# Reading an antibody interface on a relaxase, mutation by mutation

The binder covers a patch of the target where a helix presents aromatic rings and acidic side chains, bordered by strands, loops and the chain's first few residues. The target is a relaxase/mobilization nuclease domain-containing protein from Eubacteriales; relaxases nick DNA so that it can be transferred between cells. The binder is an antibody Fv, with a heavy and a light chain.

Structures and outcomes alike are computed, not measured: each effect comes from comparing modelled interfaces.

Target: MAVNKTINKRTNTHGAMRNCIEYVLRQDKTSELLTYVTGPYCHNEINYDLVYRTFLEEKKMWNKDTGRMYAHNIISWHKDEQITPEQAFEFGKEFAENWFSGFQTLVAVHKDKDHIHCHLVTNSVSYEDGRK

Starting binder: VH: EVKLVESGGGLVQPGGSLTLSCATSGFTYKSLATYWVRQTPEKRLEWVAYIFTKIGMEYYSDAVKGRFTISRDNAKNTLFLQMSRLKSEDTAVYYCARLIGPPYMYWGQGTSVTVSS VL: DVVMTQTPLSLPVSLGDQASISCRSSQSLEEFFGDNHLHWYLQKPGQSPKLLIYKASNRASGVPDRFSGSGSGTDFTLKISRVEAEDLGVYFCSQLDMNFRLTFGGGTKLEIK

A model of the two together, with the target as the first chain:
């Protein structure tokens, strides 16, 4: 069974958000073909500084730059499920569009020796209406 | 207009087999997953199996694991539930339900399965 | 799986009465952004279930405002301010989480006394 795990870190700093985005976009764990950002930004280029800045600017535009800064979800498959990185990526994008509609979400697939993980980092402020 | 139409139900003896079908028509496609959900004679609703639309991975409840198989024919927009080694506990109305954006699901009308000597 | 417990199992009413149905879950249904993934369905005789309330308190499209949902965590309530004949049927609470686990309460039959 695919297992979604929400990382329950109480993170209310810009630094924690930046570090999470940077970690998820590590080039030794993922490739450009297996990263995506939902919503209206970053369509031509994905790097951690651009993703971080768009997350931050959305909070500032809605004057909601306090409290929790982001959500981090990890979808994991056992190697026995025989999912490919490309399948995990397509699933991760569809997952984000369904569960985090209206919130910018970074989607990146990590491949370890034995497991495939799909990381999702979601902004805490909606680009549609500024809801949290 | 979106329609889901289940078929293939009927009366079967314990130990027997049946295959249920769910045909989809009039579809604007954004379904993440499709479920088989059953309603027992006691009116309890229980999920049976589901399949993710794009990646095709399938999952089963403990009650049916190893006995039932969910599958899909993408060319015909048809979902199947192959049921084997049927038990009296499997008697239910079986619904096909498409998950359109949590929690929204489109439900068919159901097909009745009776497992009885 | 999450166990969902509804009370009462049968709720006889007169038309125009207020009705109240309780649902309790074996574990918290509150998710990351504070949403409660508790949903209410109505199944009218001879029909499949229809979504009534989603995420504890949001009415689905076309649902009259006499239906309201409340609660959080493990305790949830559906209220009907003035019962009409078309409201009769079986009400189910349900949860669908981010692991795609779908479970239902045992149902509450709303009927005319």

Numbering runs sequentially along each chain shown. In the starting model, heavy I55 lies against target I83, Q87 and F91, while heavy M57 covers W77, E81 and I83. Heavy Y59 hydrogen-bonds to E81 and to the backbone of A2. From the light chain, M98 and F100 reach the helix around F95, and N99 hydrogen-bonds to the backbone of N4.

Each trial mutates the best design so far, called the reference. Try answering each question before reading on.

## Trial 1: heavy G101E and P102R

Q: Does combining heavy G101E with heavy P102R improve complementarity at the interface with the target?

A: No, predicted binding is essentially unchanged, and the reference stays as it was. Heavy G101 only grazes target N98, and E101 has no lasting contact. P102 rests on N98 and W99, whereas R102 merely brushes N98. The lost contacts probably contribute little in this setting.

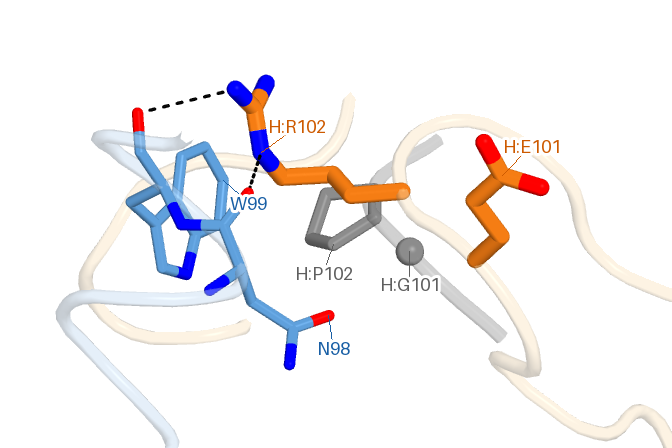
Heavy G101E and P102R near target N98 and W99, with old side chains in gray, new ones in orange and target residues in blue. Only one of the repeated predictions is pictured each time, with dashes for its possible hydrogen bonds; the discussion ignores those that don't recur across predictions.

## Trial 2: heavy P103D and light N99Y

Q: Is binding impaired by heavy P103D together with light N99Y?

A: Not at all; it is predicted to be enhanced, and both mutations enter the reference. Heavy P103 has no steady target contact, while D103 reaches W99. Light N99 gives up its N4 contacts, including the backbone hydrogen bond, and Y99 covers M1 and V3 instead. A plausible reason is that tyrosine's larger ring covers more nonpolar surface, though the two mutations are not tested apart.

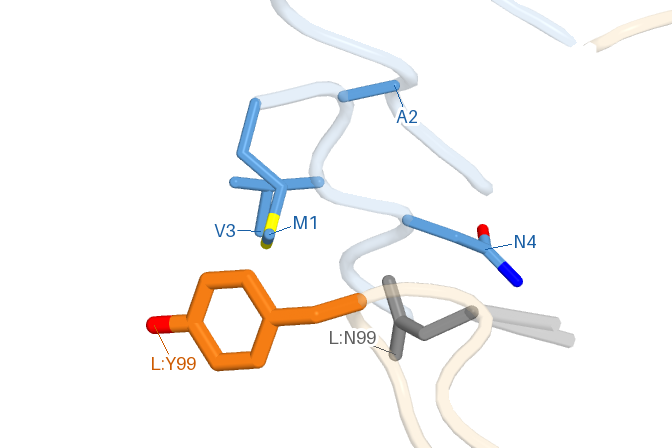
Light N99Y beside target M1, A2, V3 and N4.

## Trial 3: heavy K54I and P102V, light Y99N and F100Y

Q: True or false: heavy K54I and P102V with light Y99N and F100Y make the binder a weaker binder of the target.

A: False; it is predicted to become a stronger one, and all four mutations are carried forward. Heavy K54 has a salt bridge with E90 and also touches E94; I54 loses the charge pairing but lies against E90, F91 and E94. Heavy V102 keeps W99 and adds N98. Light N99, the starting residue restored, hydrogen-bonds to the backbone of V3. Light F100 touches A2, N4, F91 and F95, while Y100 sits on F95 and W99 and hydrogen-bonds to W99. Tyrosine's hydroxyl, absent from phenylalanine, probably makes that bond possible. The pose also shifts, so no single mutation can claim the gain.

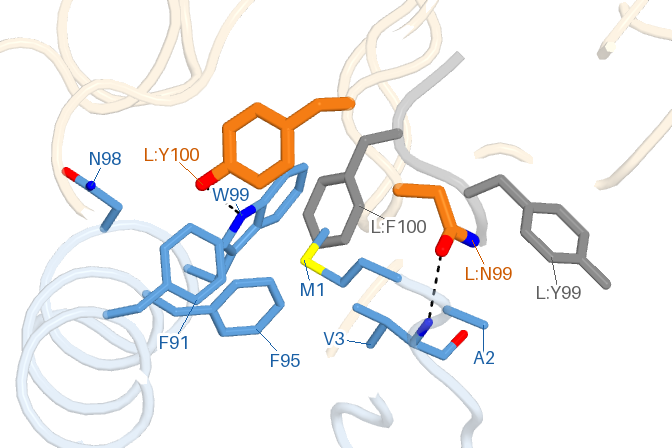
Light F100Y and Y99N, with target M1, A2, V3, F91, F95, N98 and W99.

## Trial 4: heavy V102P and light H37Y

Q: Would you please tell me where the variant with heavy V102P and light H37Y stands relative to the reference in terms of binding the target?

A: Behind the reference, by prediction, so neither mutation is kept. Yet heavy P102 still meets N98 and W99, as V102 does, and light Y37 still meets W99, as H37 does. The one listed loss is light M98's contact with V3. These contacts do not really explain the drop.

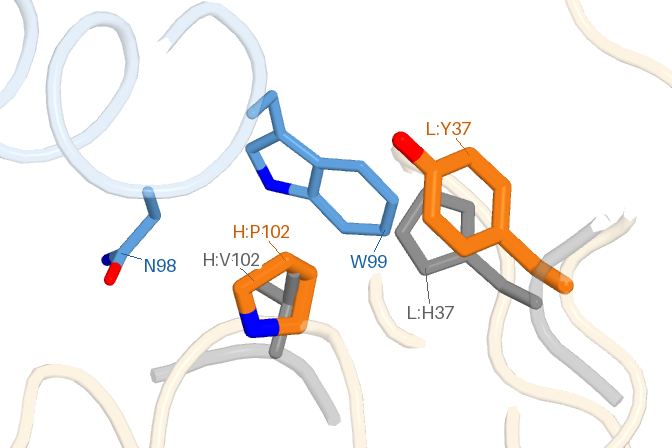
Heavy V102P and light H37Y around target N98 and W99.

## Trial 5: heavy L32H and I54L, light H37M and N99F

Q: Answer with up, down, or flat: how do heavy L32H and I54L with light H37M and N99F affect binding?

A: Down, according to the model, and the reference stands. Heavy L32 lies on F91; H32 turns to E94, with a hydrogen bond. Heavy L54 keeps E90 and E94 but loses F91. Light M37 still touches W99, while F99 trades the hydrogen bond to V3's backbone for contact with N4. Less nonpolar cover over F91 may be part of the cause, but four mutations arrive together.

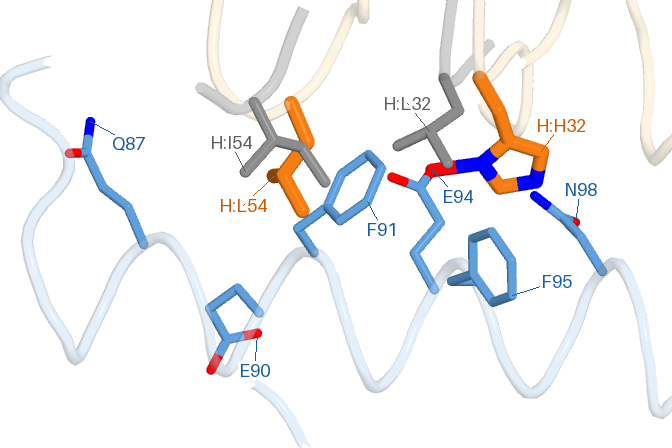
Heavy L32H and I54L near target Q87, E90, F91, E94, F95 and N98.

## Trial 6: heavy G101D and light Y100F

Q: Judge the variant with heavy G101D and light Y100F: does binding to the target drop?

A: Yes, it is predicted to drop, and the reference is retained. Heavy D101 only grazes N98, just as G101 does. Light Y100 touches F95 and W99 and hydrogen-bonds to W99; F100 contacts F91 and F95 instead. Phenylalanine has no hydroxyl with which to keep that bond, a likely contributor. Heavy F52 also loses M1 and I54 loses F91, so the cause is not isolated.

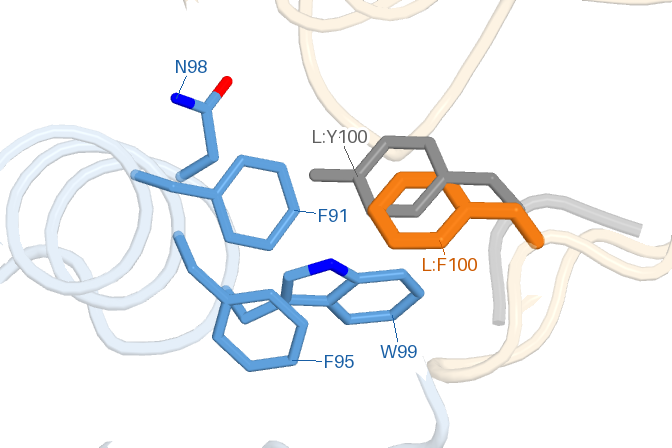
Light Y100F with target F91, F95, N98 and W99.

## Trial 7: heavy I55Y and Y59K

Q: Does pairing heavy I55Y with heavy Y59K improve complementarity at the interface with the target?

A: No, predicted binding is about the same, and the reference does not change. Heavy I55 covers I83, Q87 and F91; Y55 keeps I83 and F91, and adds contact and a hydrogen bond with W77. Y59 hydrogen-bonds to E81 and to M1's backbone, but K59 just skims M1. The new W77 contacts may offset those losses.

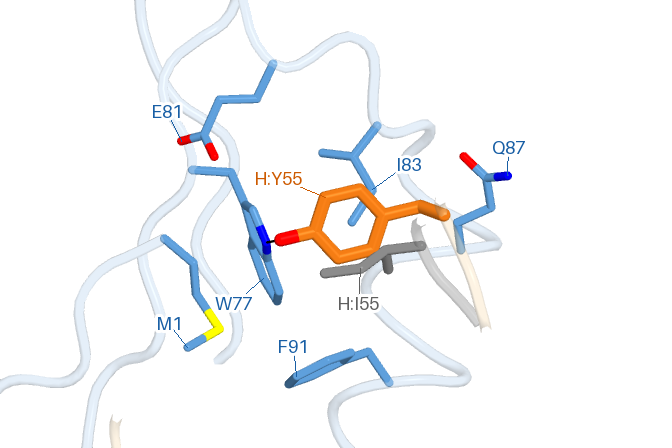
Heavy I55Y near target M1, W77, E81, I83, Q87 and F91.

## Trial 8: heavy F52H, I54S and M57L, light N99D

Q: Is binding impaired by heavy F52H, I54S and M57L with light N99D?

A: Yes, severely impaired by prediction, and none of the four is kept. Heavy H52 holds F91 but loses M1. S54 keeps only a hydrogen bond to E94, where I54 covers E90, F91 and E94. L57 retains I83 but not W77 or E81. Light D99 hydrogen-bonds to the backbone of N4 rather than V3. Small, polar serine probably covers F91 poorly, though the share of each mutation is unknown.

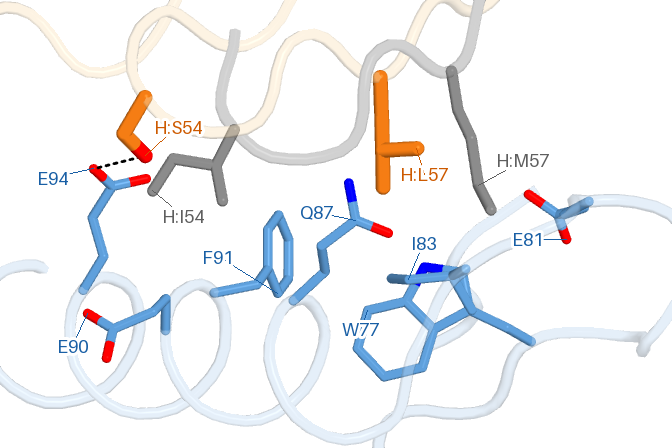
Heavy M57L and I54S around target W77, E81, I83, Q87, E90, F91 and E94.

## Trial 9: light F32W, F33L, D97E and Y100W

Q: True or false: light F32W, F33L, D97E and Y100W together make the binder a weaker binder of the target.

A: True; it is predicted to become far weaker, and the reference is unchanged. In the reference, light F32 lies on A71 and S124, F33 and D97 make marginal contacts, and Y100 engages F95 and W99. The model settles on no reliable pose for the variant, so there are no new contacts to compare. The bulkier tryptophans may fit badly, but that is only a guess.

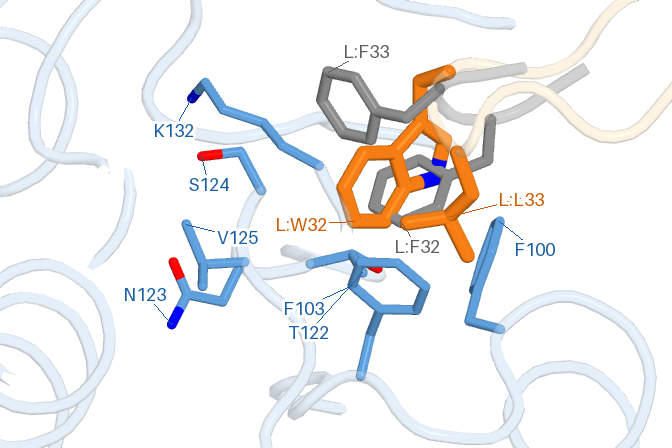
Light F32W and F33L, the variant laid onto the earlier design's pose, near target F100, F103, T122, N123, S124, V125 and K132.

## Trial 10: heavy K30D, L32M and I55V, light N99V

Q: Would you please tell me where the variant with heavy K30D, L32M and I55V plus light N99V stands relative to the reference in terms of binding the target?

A: Roughly level with the reference, the model suggests, so nothing is carried forward. Heavy K30 has a salt bridge with E94, and D30 has no steady contact. M32 keeps F91 and adds E94 and F95, while V55 matches I55's contacts with I83, Q87 and F91. Light V99 swaps the hydrogen bond to V3's backbone for contact with M1, A2 and V3. The added nonpolar contacts may compensate for the lost charge pair.

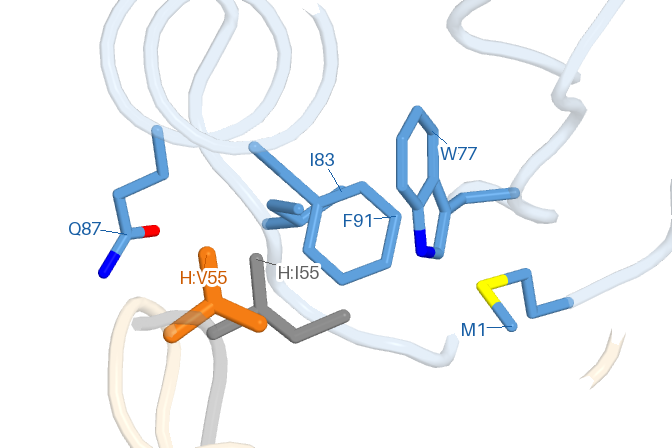
Heavy I55V beside target M1, W77, I83, Q87 and F91.

## Trial 11: heavy K30H, F52W, I54N and I55L

Q: Answer with up, down, or flat: how do heavy K30H, F52W, I54N and I55L affect binding?

A: Down, in the model's estimate, and the reference holds. H30 scarcely meets E94, losing K30's salt bridge. W52 keeps F91 but not M1. N54 is left with a faint touch on E94, and L55 keeps Q87 and F91 but loses I83. Polar asparagine is probably a poor replacement for isoleucine over F91, although the four effects cannot be separated.

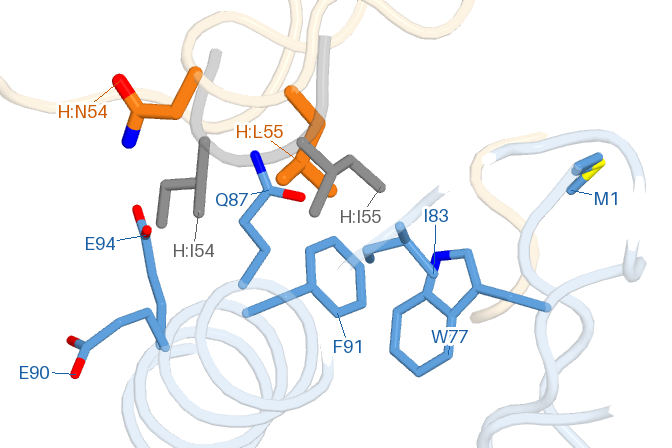
Heavy I55L and I54N near target M1, W77, I83, Q87, E90, F91 and E94.

## Trial 12: heavy I55R and light Y100K

Q: Judge the variant with heavy I55R and light Y100K: does binding to the target drop?

A: Yes, it is predicted to drop a long way, and the reference remains. The binder adopts a different pose. There heavy R55 forms salt bridges with E90 and E97, and its backbone hydrogen-bonds to E94, but it also sits close to K93. It no longer covers I83, Q87 and F91. Light K100 has no steady contact, so Y100's interactions with F95 and W99 vanish. Charged side chains probably suit these largely nonpolar contacts poorly, even with acids nearby.

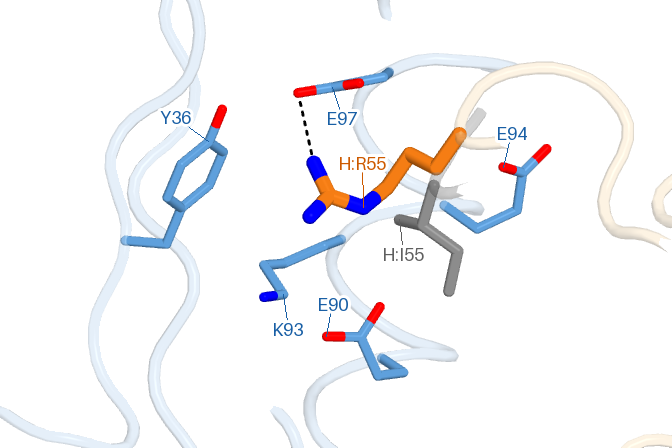
Heavy I55R near target Y36, E90, K93, E94 and E97, with the old binder laid onto the new pose.

## Trial 13: heavy F52R, Y59E and G101T, light H37Y

Q: Does the set heavy F52R, Y59E and G101T with light H37Y improve complementarity at the interface with the target?

A: No, predicted binding worsens greatly, and the reference stays put. Heavy R52 keeps F91 but loses M1. E59 touches M1 but lacks Y59's hydrogen bonds to E81 and M1's backbone. T101 loses a marginal contact with N98, and light Y37 still meets W99. Negative E59 is likely unwelcome near negative E81, but the set does not isolate it.

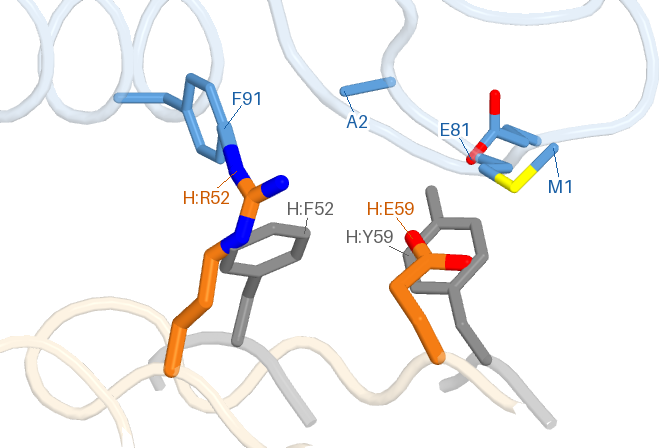
Heavy F52R and Y59E around target M1, A2, E81 and F91.

## Trial 14: heavy L32I, light F32Y, F33Y and Y100L

Q: Is binding impaired by heavy L32I with light F32Y, F33Y and Y100L?

A: Yes, heavily impaired by prediction, and the reference is kept. Heavy I32 contacts E94 instead of F91. Light Y32 meets R68 and A71 and hydrogen-bonds to Y70's backbone; Y33 reaches F100, F103 and T122 and hydrogen-bonds to N123's backbone. Light L100 keeps W99 but loses F95 and the hydrogen bond, which leucine's side chain cannot form. That may contribute, though the new tyrosine contacts leave the size of the fall only partly explained.

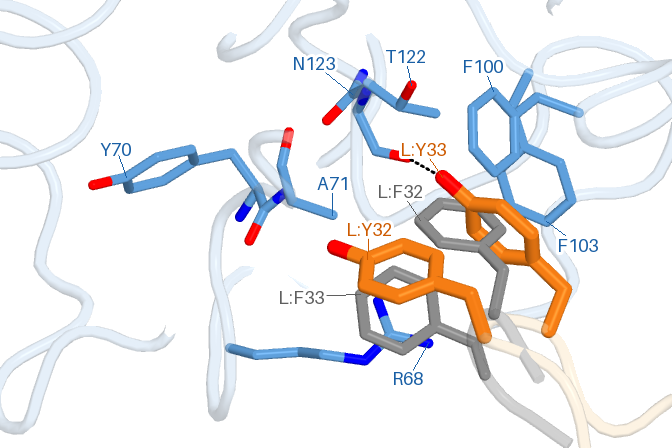
Light F33Y and F32Y with target R68, Y70, A71, F100, F103, T122 and N123.

## Trial 15: heavy K30Y and L32T, light F32L and F33L

Q: True or false: heavy K30Y and L32T with light F32L and F33L make the binder a weaker binder of the target.

A: False; predicted binding barely shifts, and the reference is not replaced. Heavy Y30 still contacts E94, with a hydrogen bond in place of the salt bridge. T32 gives up F91 and hydrogen-bonds to N98. Light L32 touches R68 and A71, with its backbone hydrogen-bonding to R68, and L33 lies against F100 and F103. These new contacts may balance the old ones.

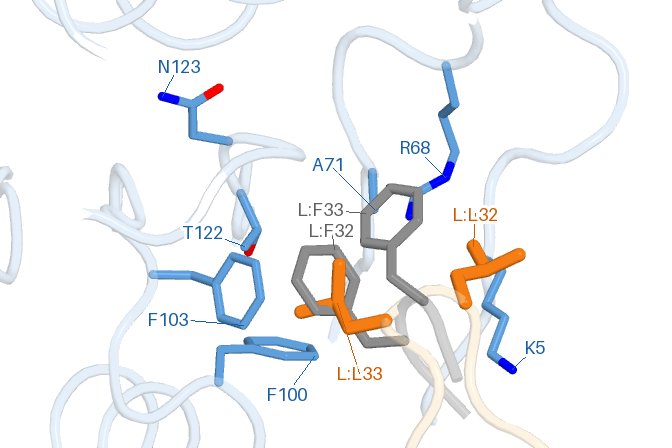
Light F33L and F32L near target K5, R68, A71, F100, F103, T122 and N123.

## The final design

The best design overall is the reference set in trial 3. It differs from the start by heavy K54I, P102V and P103D and light F100Y, and its predicted binding is far stronger.

Final binder: VH: EVKLVESGGGLVQPGGSLTLSCATSGFTYKSLATYWVRQTPEKRLEWVAYIFTIIGMEYYSDAVKGRFTISRDNAKNTLFLQMSRLKSEDTAVYYCARLIGVDYMYWGQGTSVTVSS VL: DVVMTQTPLSLPVSLGDQASISCRSSQSLEEFFGDNHLHWYLQKPGQSPKLLIYKASNRASGVPDRFSGSGSGTDFTLKISRVEAEDLGVYFCSQLDMNYRLTFGGGTKLEIK

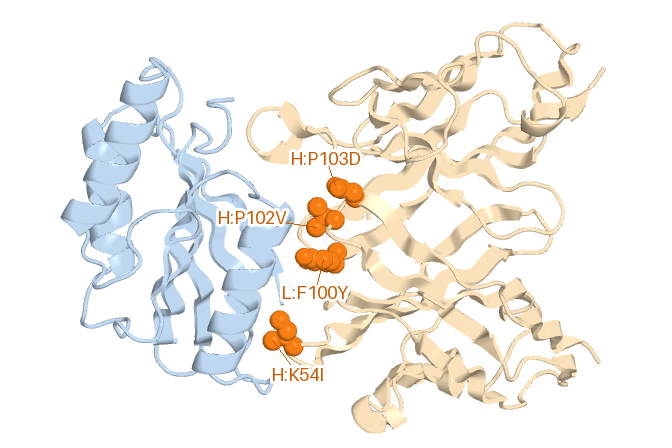
The whole final complex, target in pale blue and binder in pale orange, with side chains that differ from the start as orange spheres.

## What this target wants from a binder

The predictions favor nonpolar cover over the helix around target F91. Heavy I54 and I55 supply it. At 54, sets containing leucine, serine or asparagine all fall behind. At 55, valine and tyrosine appear in sets that hold level, a set with leucine slips, and one with arginine falls far. Heavy F52 bridges M1 and F91, and every set replacing it does worse, though never in isolation.

At light 100, the model favors an aromatic ring with a hydroxyl, placed to meet F95 and W99. Sets with phenylalanine, tryptophan, lysine or leucine there all lose ground, always alongside other mutations.

Other positions look more forgiving. Heavy K30 pairs with E94, yet sets with aspartate or tyrosine hold level. Heavy 32 accepts methionine or threonine in level sets, and light 99 accepts valine in one. Light 32 and 33 tolerate leucine together in one set, while the sets with tryptophan or tyrosine at 32 fare far worse. Heavy Y59 hydrogen-bonds to E81; lysine there sits in a level set, glutamate in a much weaker one.

The main things to avoid are polar or charged side chains over F91 and added negative charge beside E81. A new salt bridge is no guarantee either: R55 gains two, in a different pose, and predicted binding still falls.